Tuning a minibinder against a DUF4232 protein

The target is a DUF4232 domain-containing protein from Amycolatopsis, possibly just one domain of it. The site combines several strands with neighbouring loops and a short helix.

Target: MKGSSIRWQVPAGIALLTAAAVSGPGTAEATTPERVARCSTDSLSVSLGPGEGAAGHFYVPVLFTNDGQAACRIGGHPDVAYFAGADRHQVGDAAARLPEPTPTVVLRTGQTATAWLDQVNVDNYDPVACAPTPVSGLRVYPPGDTVPVLLTEPNARGCARHMDGQYQLTIRAVRR

Starting binder, 64 residues: GNLTPDDQKMYLIDIWLARLFRKINPDSPEELRIFRQMKAAKRKYDTIGDPDKVLAEFERILAQ

Modelled complex:
């Protein structure tokens, strides 16, 4: 095919490869909502951007990029939880939703919406109450979708126990 | 925590897919279609934590 600059190659075997943090796409220009279909998991590339630590928290941008050919709309809070094990079971409580306005944004192909995730360092909690547990990563449902994406996250721990009134994870609504 | 060997492979697959997506021409329906097939394969076999099946599917998709 003429004009393609990408060479499709699969990493061979187990011995991979660079593990480098990557930046997300650039800022998308604001647009008015239209009568477009909702962005589904099949049309979204979901990834984690570079995180920032502060005062016992780690803030991680969850990036939703439209990889379909048509514009789509996205709005609201993703559902996010830790997962572990080969069975990908949920570890502890799912993220609490920050009470806030939930605007709908339209994403053209290649445009990105971001939902910020607040991950509390579980050492901030009583270890009996939390039962700190290593996890494999984050299970992310795009807003209003029932099909998740699993994103592996090194060095993460979650609270395996339910903690009434305390939130190991807090998720913001998606924004441009 | 330390990832299991399978989860470490899955982490590298996630990074590789993210880097691949940044190289895709968004005006190419064919490149987007292939990438979406690879995403779906990764999503399918990540449900059982099996990175070797993910990689096998990537090879199958790219051999078409």
């Amino acid at each position: 095919m003429k004009g393609s600059s990408i060479r499709w190659q699969v990493p061979a075997g187990i011995a991979l490869l660079t593990a480098a943090a990557v930046s997300g796409p650039g800022t998308a220009e604001a647009t008015t909502p239209e009568r477009v279909a909702r962005c589904s998991t099949d049309s979204l590339s979901v990834s984690l951007g570079p995180g920032e630590g502060a005062a016992g928290h780690f803030y991680v941008p969850v990036l939703f990029t439209n990889d379909g050919q048509a514009a789509c709309r996205i709005g609201g809070h993703p559902d996010v939880a830790y997962f572990a094990g080969a069975d990908r079971h949920q570890v502890g409580d799912a993220a609490a939703r920050l009470p806030e306005p939930t605007p709908t944004v339209v994403l053209r192909t290649g445009q990105t919406a971001t939902a910020w995730l607040d991950q509390v360092n579980v050492d901030n909690y009583d270890p009996v109450a939390c039962a700190p547990t290593p996890v494999s990563g984050l299970r992310v449902y795009p807003p209003g979708d029932t099909v998740p994406v699993l994103l592996t996250e090194p060095n993460a721990r979650g609270c395996a126990r339910h903690m009434d009134g305390q939130y190991q994870l807090t998720i913001r609504a998606v924004r441009r | 925590g330390n990832l299991t060997p399978d989860d470490q492979k899955m982490y590298l697959i996630d990074i590789w897919l993210a880097r691949l997506f940044r190289k895709i021409n968004p005006d190419s329906p064919e490149e987007l279609r292939i990438f979406r097939q690879m995403k779906a394969a990764k999503r399918k076999y990540d449900t059982i934590g099996d990175p070797d099946k993910v990689l096998a599917e990537f090879e199958r998709i790219l051999a078409q």

Nothing here has been measured: all structures and outcomes are computational predictions. Mutated residues always belong to the binder, and the residues they touch belong to the target.

Q: We put glutamine in place of Lys39, which hydrogen-bonds to the target's Asp42 and Leu44 backbones and forms a salt bridge with Asp67. How is this mutant predicted to fare against the starting design?

A: Far worse, and no reliable pose emerges. Glutamine is shorter and uncharged, so it probably cannot serve both the backbone and the acid.

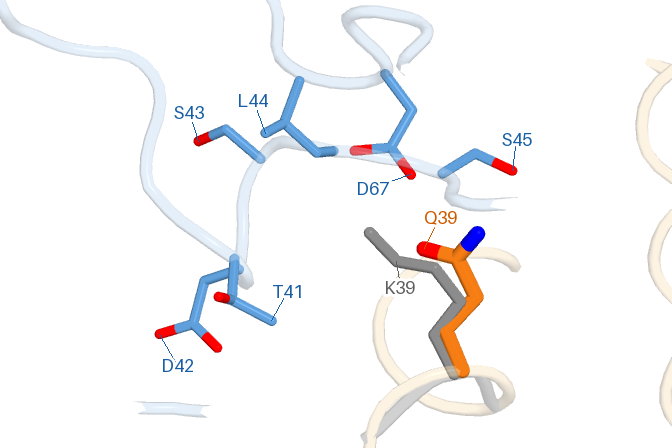
Glutamine in place of Lys39, overlaid on the earlier pose near target Asp42, Leu44 and Asp67, with the old side chain gray, the new orange and the target blue. Here and below, any dashes link polar atoms that lie close in one sampled model; only those that persist from model to model count as bonds in the text.

Q: Take glutamine in place of Met10, tyrosine in place of Gly49 and arginine in place of Phe58. The first two graze target Arg88, while Phe58 rests on Val10. Should we expect binding to stay intact or change?

A: Expect a large change for the worse. The binder cannot be placed with confidence, and we cannot tell which mutation is responsible.

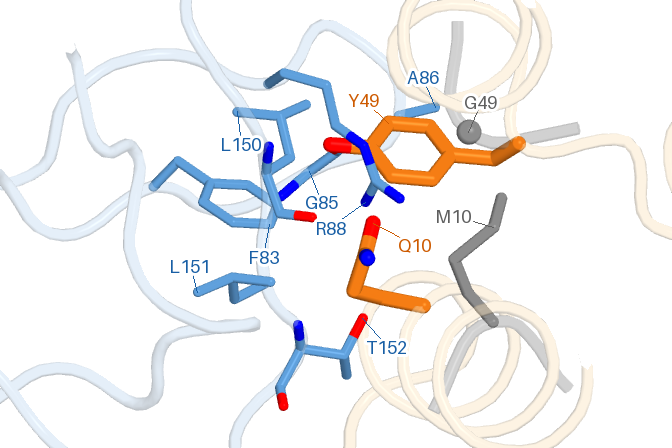
Tyrosine in place of Gly49 and glutamine in place of Met10, overlaid on the earlier pose near target Ala86, Arg88 and Thr152.

Q: Asp7 pairs with target Arg88 and hydrogen-bonds to Ser136. With glutamate in place of Asp7, is the predicted binder stronger or weaker?

A: Much weaker, with no dependable pose. The charge is unchanged, so the extra carbon probably carries the carboxylate out of position.

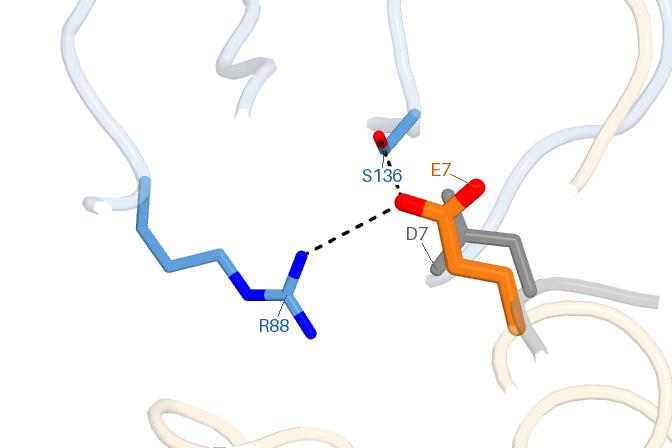
Glutamate in place of Asp7, with target Arg88 and Ser136.

Q: Consider tryptophan in place of Lys23, histidine in place of Pro26 and tyrosine in place of Asp46. Lys23 brushes target Ile6, and Pro26 brushes Thr109. Asp46 lies against Leu150 and holds Arg88 by a salt bridge and a backbone hydrogen bond. Is the predicted effect enhancing, neutral or detrimental?

A: Strongly detrimental. The binder shifts, Trp23 finds no lasting partner, and His26 meets Gly110. Tyr46 keeps the backbone bond and lies against Leu150 and Thr152, but loses the salt bridge. That loss may contribute, though it is not tested alone.

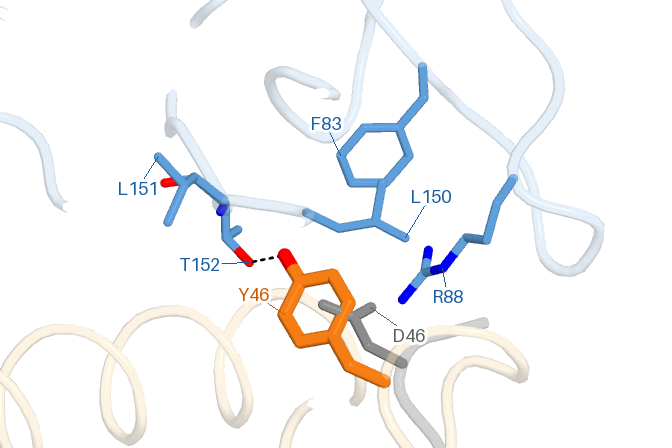
Tyrosine in place of Asp46, with target Arg88, Leu150 and Thr152.

Q: Now combine glutamate in place of Asp7, glutamine in place of Met10 and serine in place of Glu31. Asp7 holds target Arg88 and Ser136, Met10 grazes Arg88 and Thr152, and Glu31 contacts Ile6 and Trp8. Does this help or hurt predicted binding?

A: It hurts badly, leaving the pose uncertain. Glu7 does that alone, so we learn only that the other mutations do not rescue it.

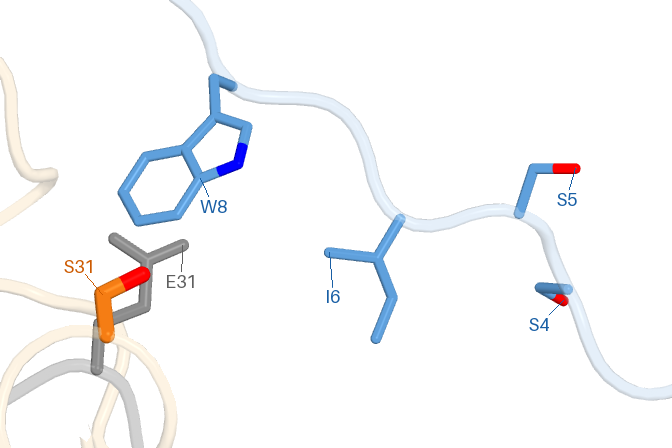
Serine in place of Glu31, with target Ile6 and Trp8.

Q: Take tyrosine in place of Trp16, glutamine in place of Phe21 and valine in place of Ile48. Trp16 rests on target Val10 and Pro11, Phe21 covers Ser45, Thr65 and Asp67, and Ile48 skims Ala86. Would this hurt the modelled grip?

A: No, it improves it, and the mutant becomes the best design so far. Tyr16 hydrogen-bonds to the Gln9 backbone, Gln21 sits on Thr65, and Val48 remains marginal. Glutamine plausibly suits this polar patch better than a phenyl ring, but the credit belongs to the set.

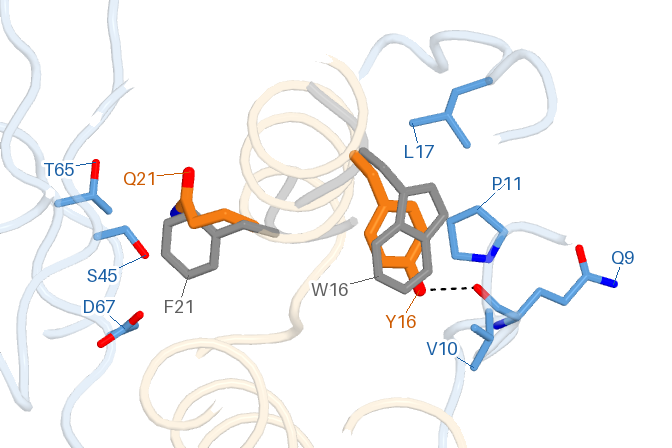
Tyrosine in place of Trp16 and glutamine in place of Phe21, with target Gln9, Pro11, Ser45 and Thr65.

Q: Next come lysine in place of Pro26, isoleucine in place of Met38 and valine in place of Asp46. Pro26 now contacts target Thr109, Met38 contacts Trp8, and Asp46 hydrogen-bonds to Arg88 and the Leu150 backbone. How does the prediction compare with the best design so far?

A: It is far worse. The pose moves, Lys26 only skims Thr109 and Gly110, and Ile38 has no steady partner. Val46 still touches Leu150 but loses the hydrogen bonds, a possible cause.

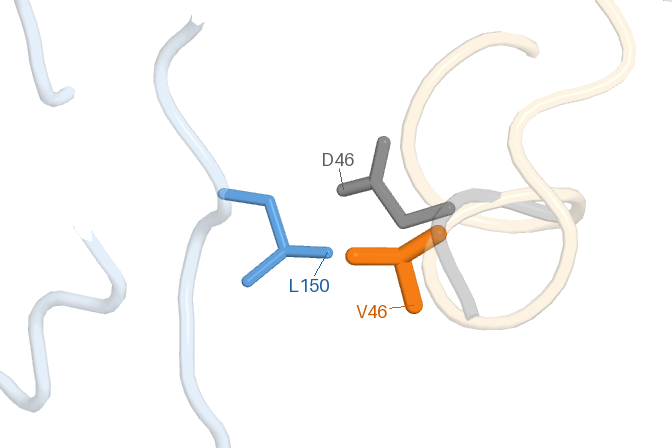
Valine in place of Asp46, with target Leu150.

Q: Try lysine in place of Tyr11, lysine in place of Arg43 and serine in place of Asp46. Tyr11 lies on target Thr152 and Pro154, Arg43 touches Thr41 and pairs with Asp42, and Asp46 bonds to Arg88 and Leu150. Should we expect binding to change?

A: Yes, greatly for the worse, with no trustworthy pose. Three interface residues change together, so the blame cannot be divided.

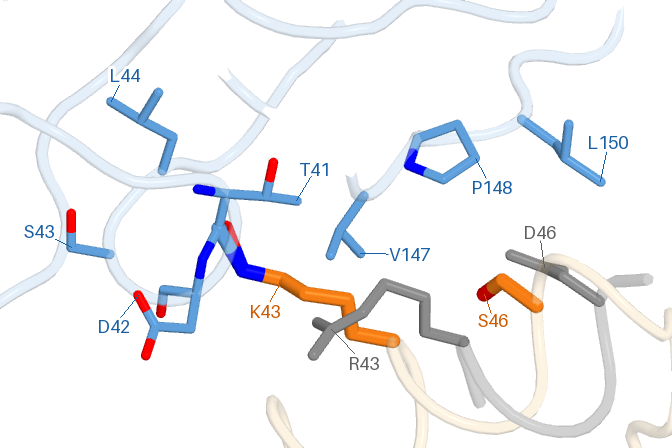
Lysine in place of Arg43 and serine in place of Asp46, with target Thr41, Asp42 and Leu150.

Q: Gln8 has no lasting contact with the target. With glutamate in place of Gln8, is the predicted binder stronger or weaker?

A: Stronger, and we carry it forward. Glu8 has no lasting partner either, so contacts do not explain the gain. An acid near a helix's start can stabilize it, but that is conjecture here.

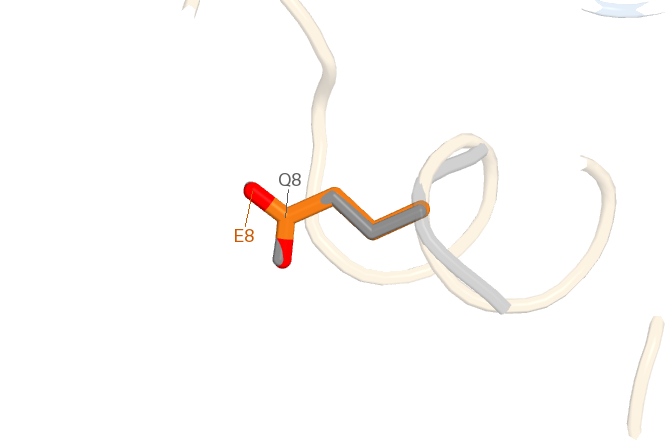
Glutamate in place of Gln8, with no target residue close enough to draw.

Q: Consider methionine in place of Gly1, glycine in place of Pro26 and leucine in place of Met38. Gly1 grazes target Asn155, Pro26 contacts Thr109, and Met38 contacts Trp8. How would you classify the predicted effect?

A: Enhancing, and all three are kept. Met1 settles on Pro154, Gly26 only brushes Thr109, and Leu38 has no regular partner. The pose shifts: Tyr16 loses its Gln9 bond, while Gln21 gains hydrogen bonds to Ser47 and the Ser45 and Leu63 backbones. The new packing and bonds may both contribute.

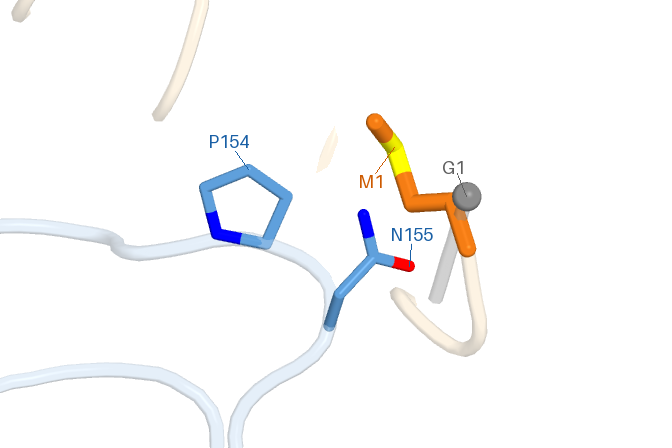
Methionine in place of Gly1, with target Pro154 and Asn155.

Q: Take serine in place of Asn25, valine in place of Glu31 and arginine in place of Lys42. Asn25 skims target Thr109, Glu31 now lacks a steady contact, and Lys42 hydrogen-bonds to the Leu150 backbone. Does predicted binding gain or suffer?

A: It suffers heavily, and no convincing pose remains. The bulkier arginine may fit that backbone site poorly, though the other mutations could also matter.

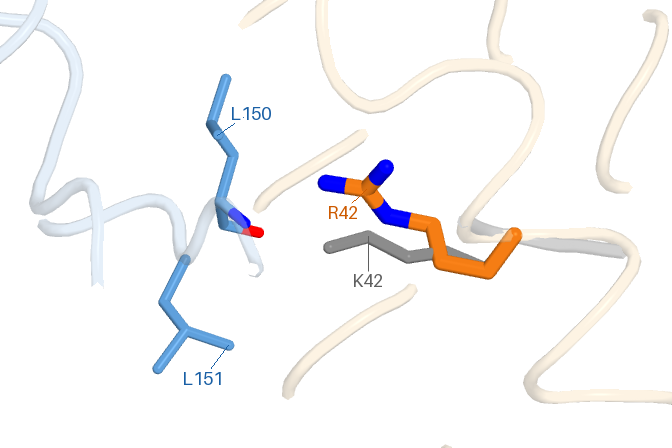
Arginine in place of Lys42, overlaid on the earlier pose near target Leu150 and Leu151.

Q: Now we have valine in place of Leu20, asparagine in place of Leu32 and leucine in place of Phe58. Only Leu32 steadily touches the target, at Asp67. Would the modelled grip suffer?

A: Yes, severely. None of the new residues holds a contact, and the binder shifts. Its Arg43 gains a salt bridge to target Asp42, but its Asp7 loses the one to Arg88. Trimming hydrophobic side chains may disturb the binder's own packing.

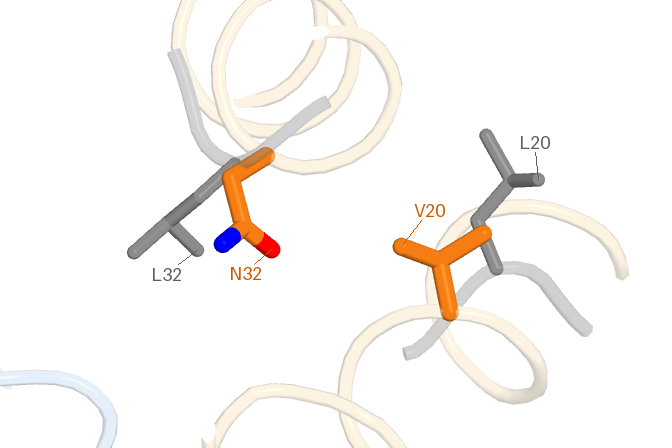
Asparagine in place of Leu32 and valine in place of Leu20, with the old binder overlaid on the new pose and no target residue within drawing range.

Q: Lys39 still engages target Asp42, Leu44 and Asp67. How is glutamine in place of Lys39 predicted to fare in the best design so far?

A: Far worse, again without a credible pose. The gains elsewhere apparently cannot replace this charged anchor.

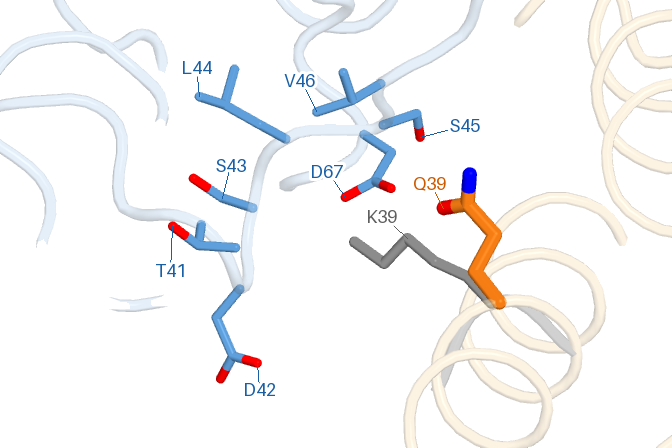
Glutamine in place of Lys39, overlaid on the earlier pose near target Asp42, Leu44 and Asp67.

Q: Met1 rests on target Pro154. Should we expect phenylalanine in place of Met1 to leave binding intact?

A: No, expect it to weaken. Phe1 merely grazes Asn155, and the binder's Gln21 loses its bonds to Ser45, Ser47 and Leu63. A flexible chain may fit against the proline more easily than a rigid ring.

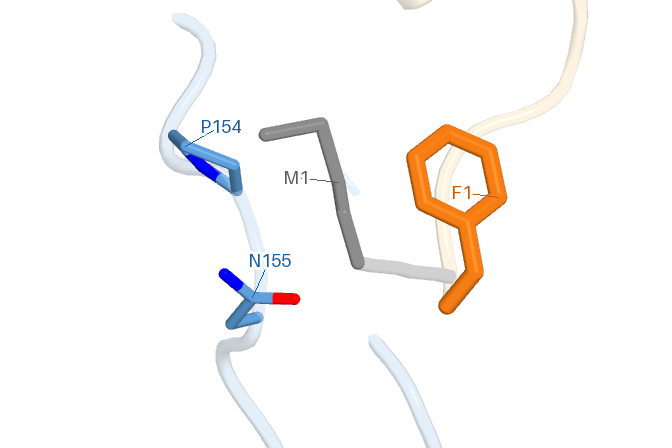
Phenylalanine in place of Met1, with target Pro154 and Asn155.

Q: Arg36 lies against target Asp67, bonding to its backbone and pairing with its charge. Does lysine in place of Arg36 give a stronger or weaker predicted binder?

A: Much weaker. Lys36 makes no lasting contact, the pose moves, and Gln21 loses the same bonds. Charge alone seems insufficient, as arginine's broad guanidinium group can engage side chain and backbone together.

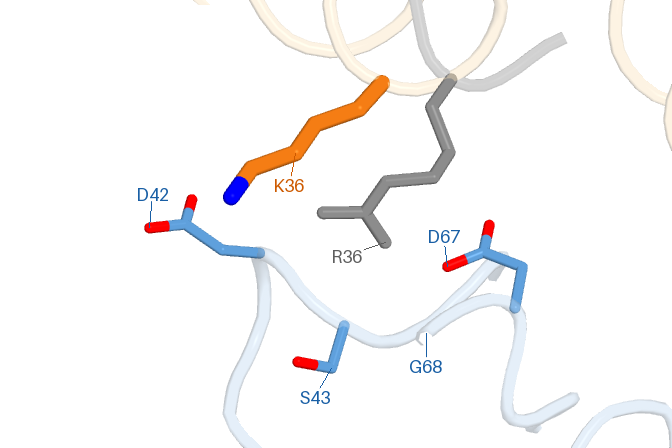
Lysine in place of Arg36, with target Asp67 and Gly68.

Q: Combine lysine in place of Arg36, tyrosine in place of Lys39 and methionine in place of Glu59. Arg36 and Lys39 both pair with target Asp67, Lys39 also bonds to Asp42 and Leu44, and Glu59 has no steady partner. What is the predicted effect on affinity?

A: Strongly detrimental. Lys36 touches Asp67, Tyr39 lies on Ser45 and bonds to the Val46 backbone, and Met59 stays unengaged. Both salt bridges to Asp67 are gone, a likely cause, though Lys36 is already costly alone.

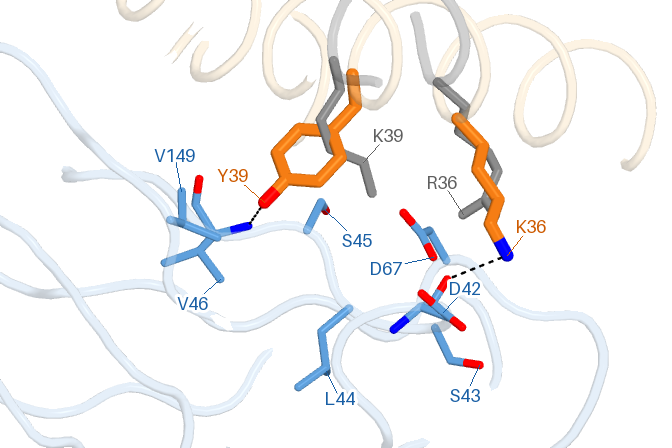
Tyrosine in place of Lys39 and lysine in place of Arg36, with target Ser45, Val46 and Asp67.

The best design overall carries Met1, Glu8, Tyr16, Gln21, Gly26, Leu38 and Val48. It is predicted to bind far better than the start, with a confidently modelled interface.

Final binder: MNLTPDDEKMYLIDIYLARLQRKINGDSPEELRIFRQLKAAKRKYDTVGDPDKVLAEFERILAQ

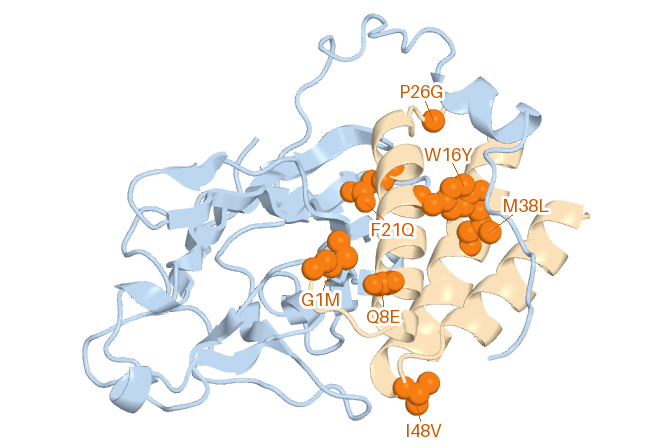
The final complex, with the target pale blue, the binder pale orange and the changed side chains as orange spheres.

So what does this target want? The predictions favor arginine at binder position 36 and lysine at 39 around target Asp67, and a short acid at 7 for Arg88 and Ser136. Single mutations support each choice. They also favor methionine over phenylalanine at 1, beside Pro154, and glutamate at 8 for reasons unknown.

With less direct evidence, they favor glutamine at 21 against the polar strand surface, Lys42 and Asp46 at the target's Leu150 backbone, and Arg43 at its Thr41 and Leu44 backbones. The binder's Leu3, Tyr11 and Asp14 engage target Thr152 and its neighbours, while its Leu32 and Phe35 cover Asp67.

The predictions argue against removing the charge at 39 and, more tentatively, against trimming the binder's hydrophobic residues. Above all, avoid assuming that equal charge makes side chains interchangeable: at positions 7 and 36, length and shape appear to matter too.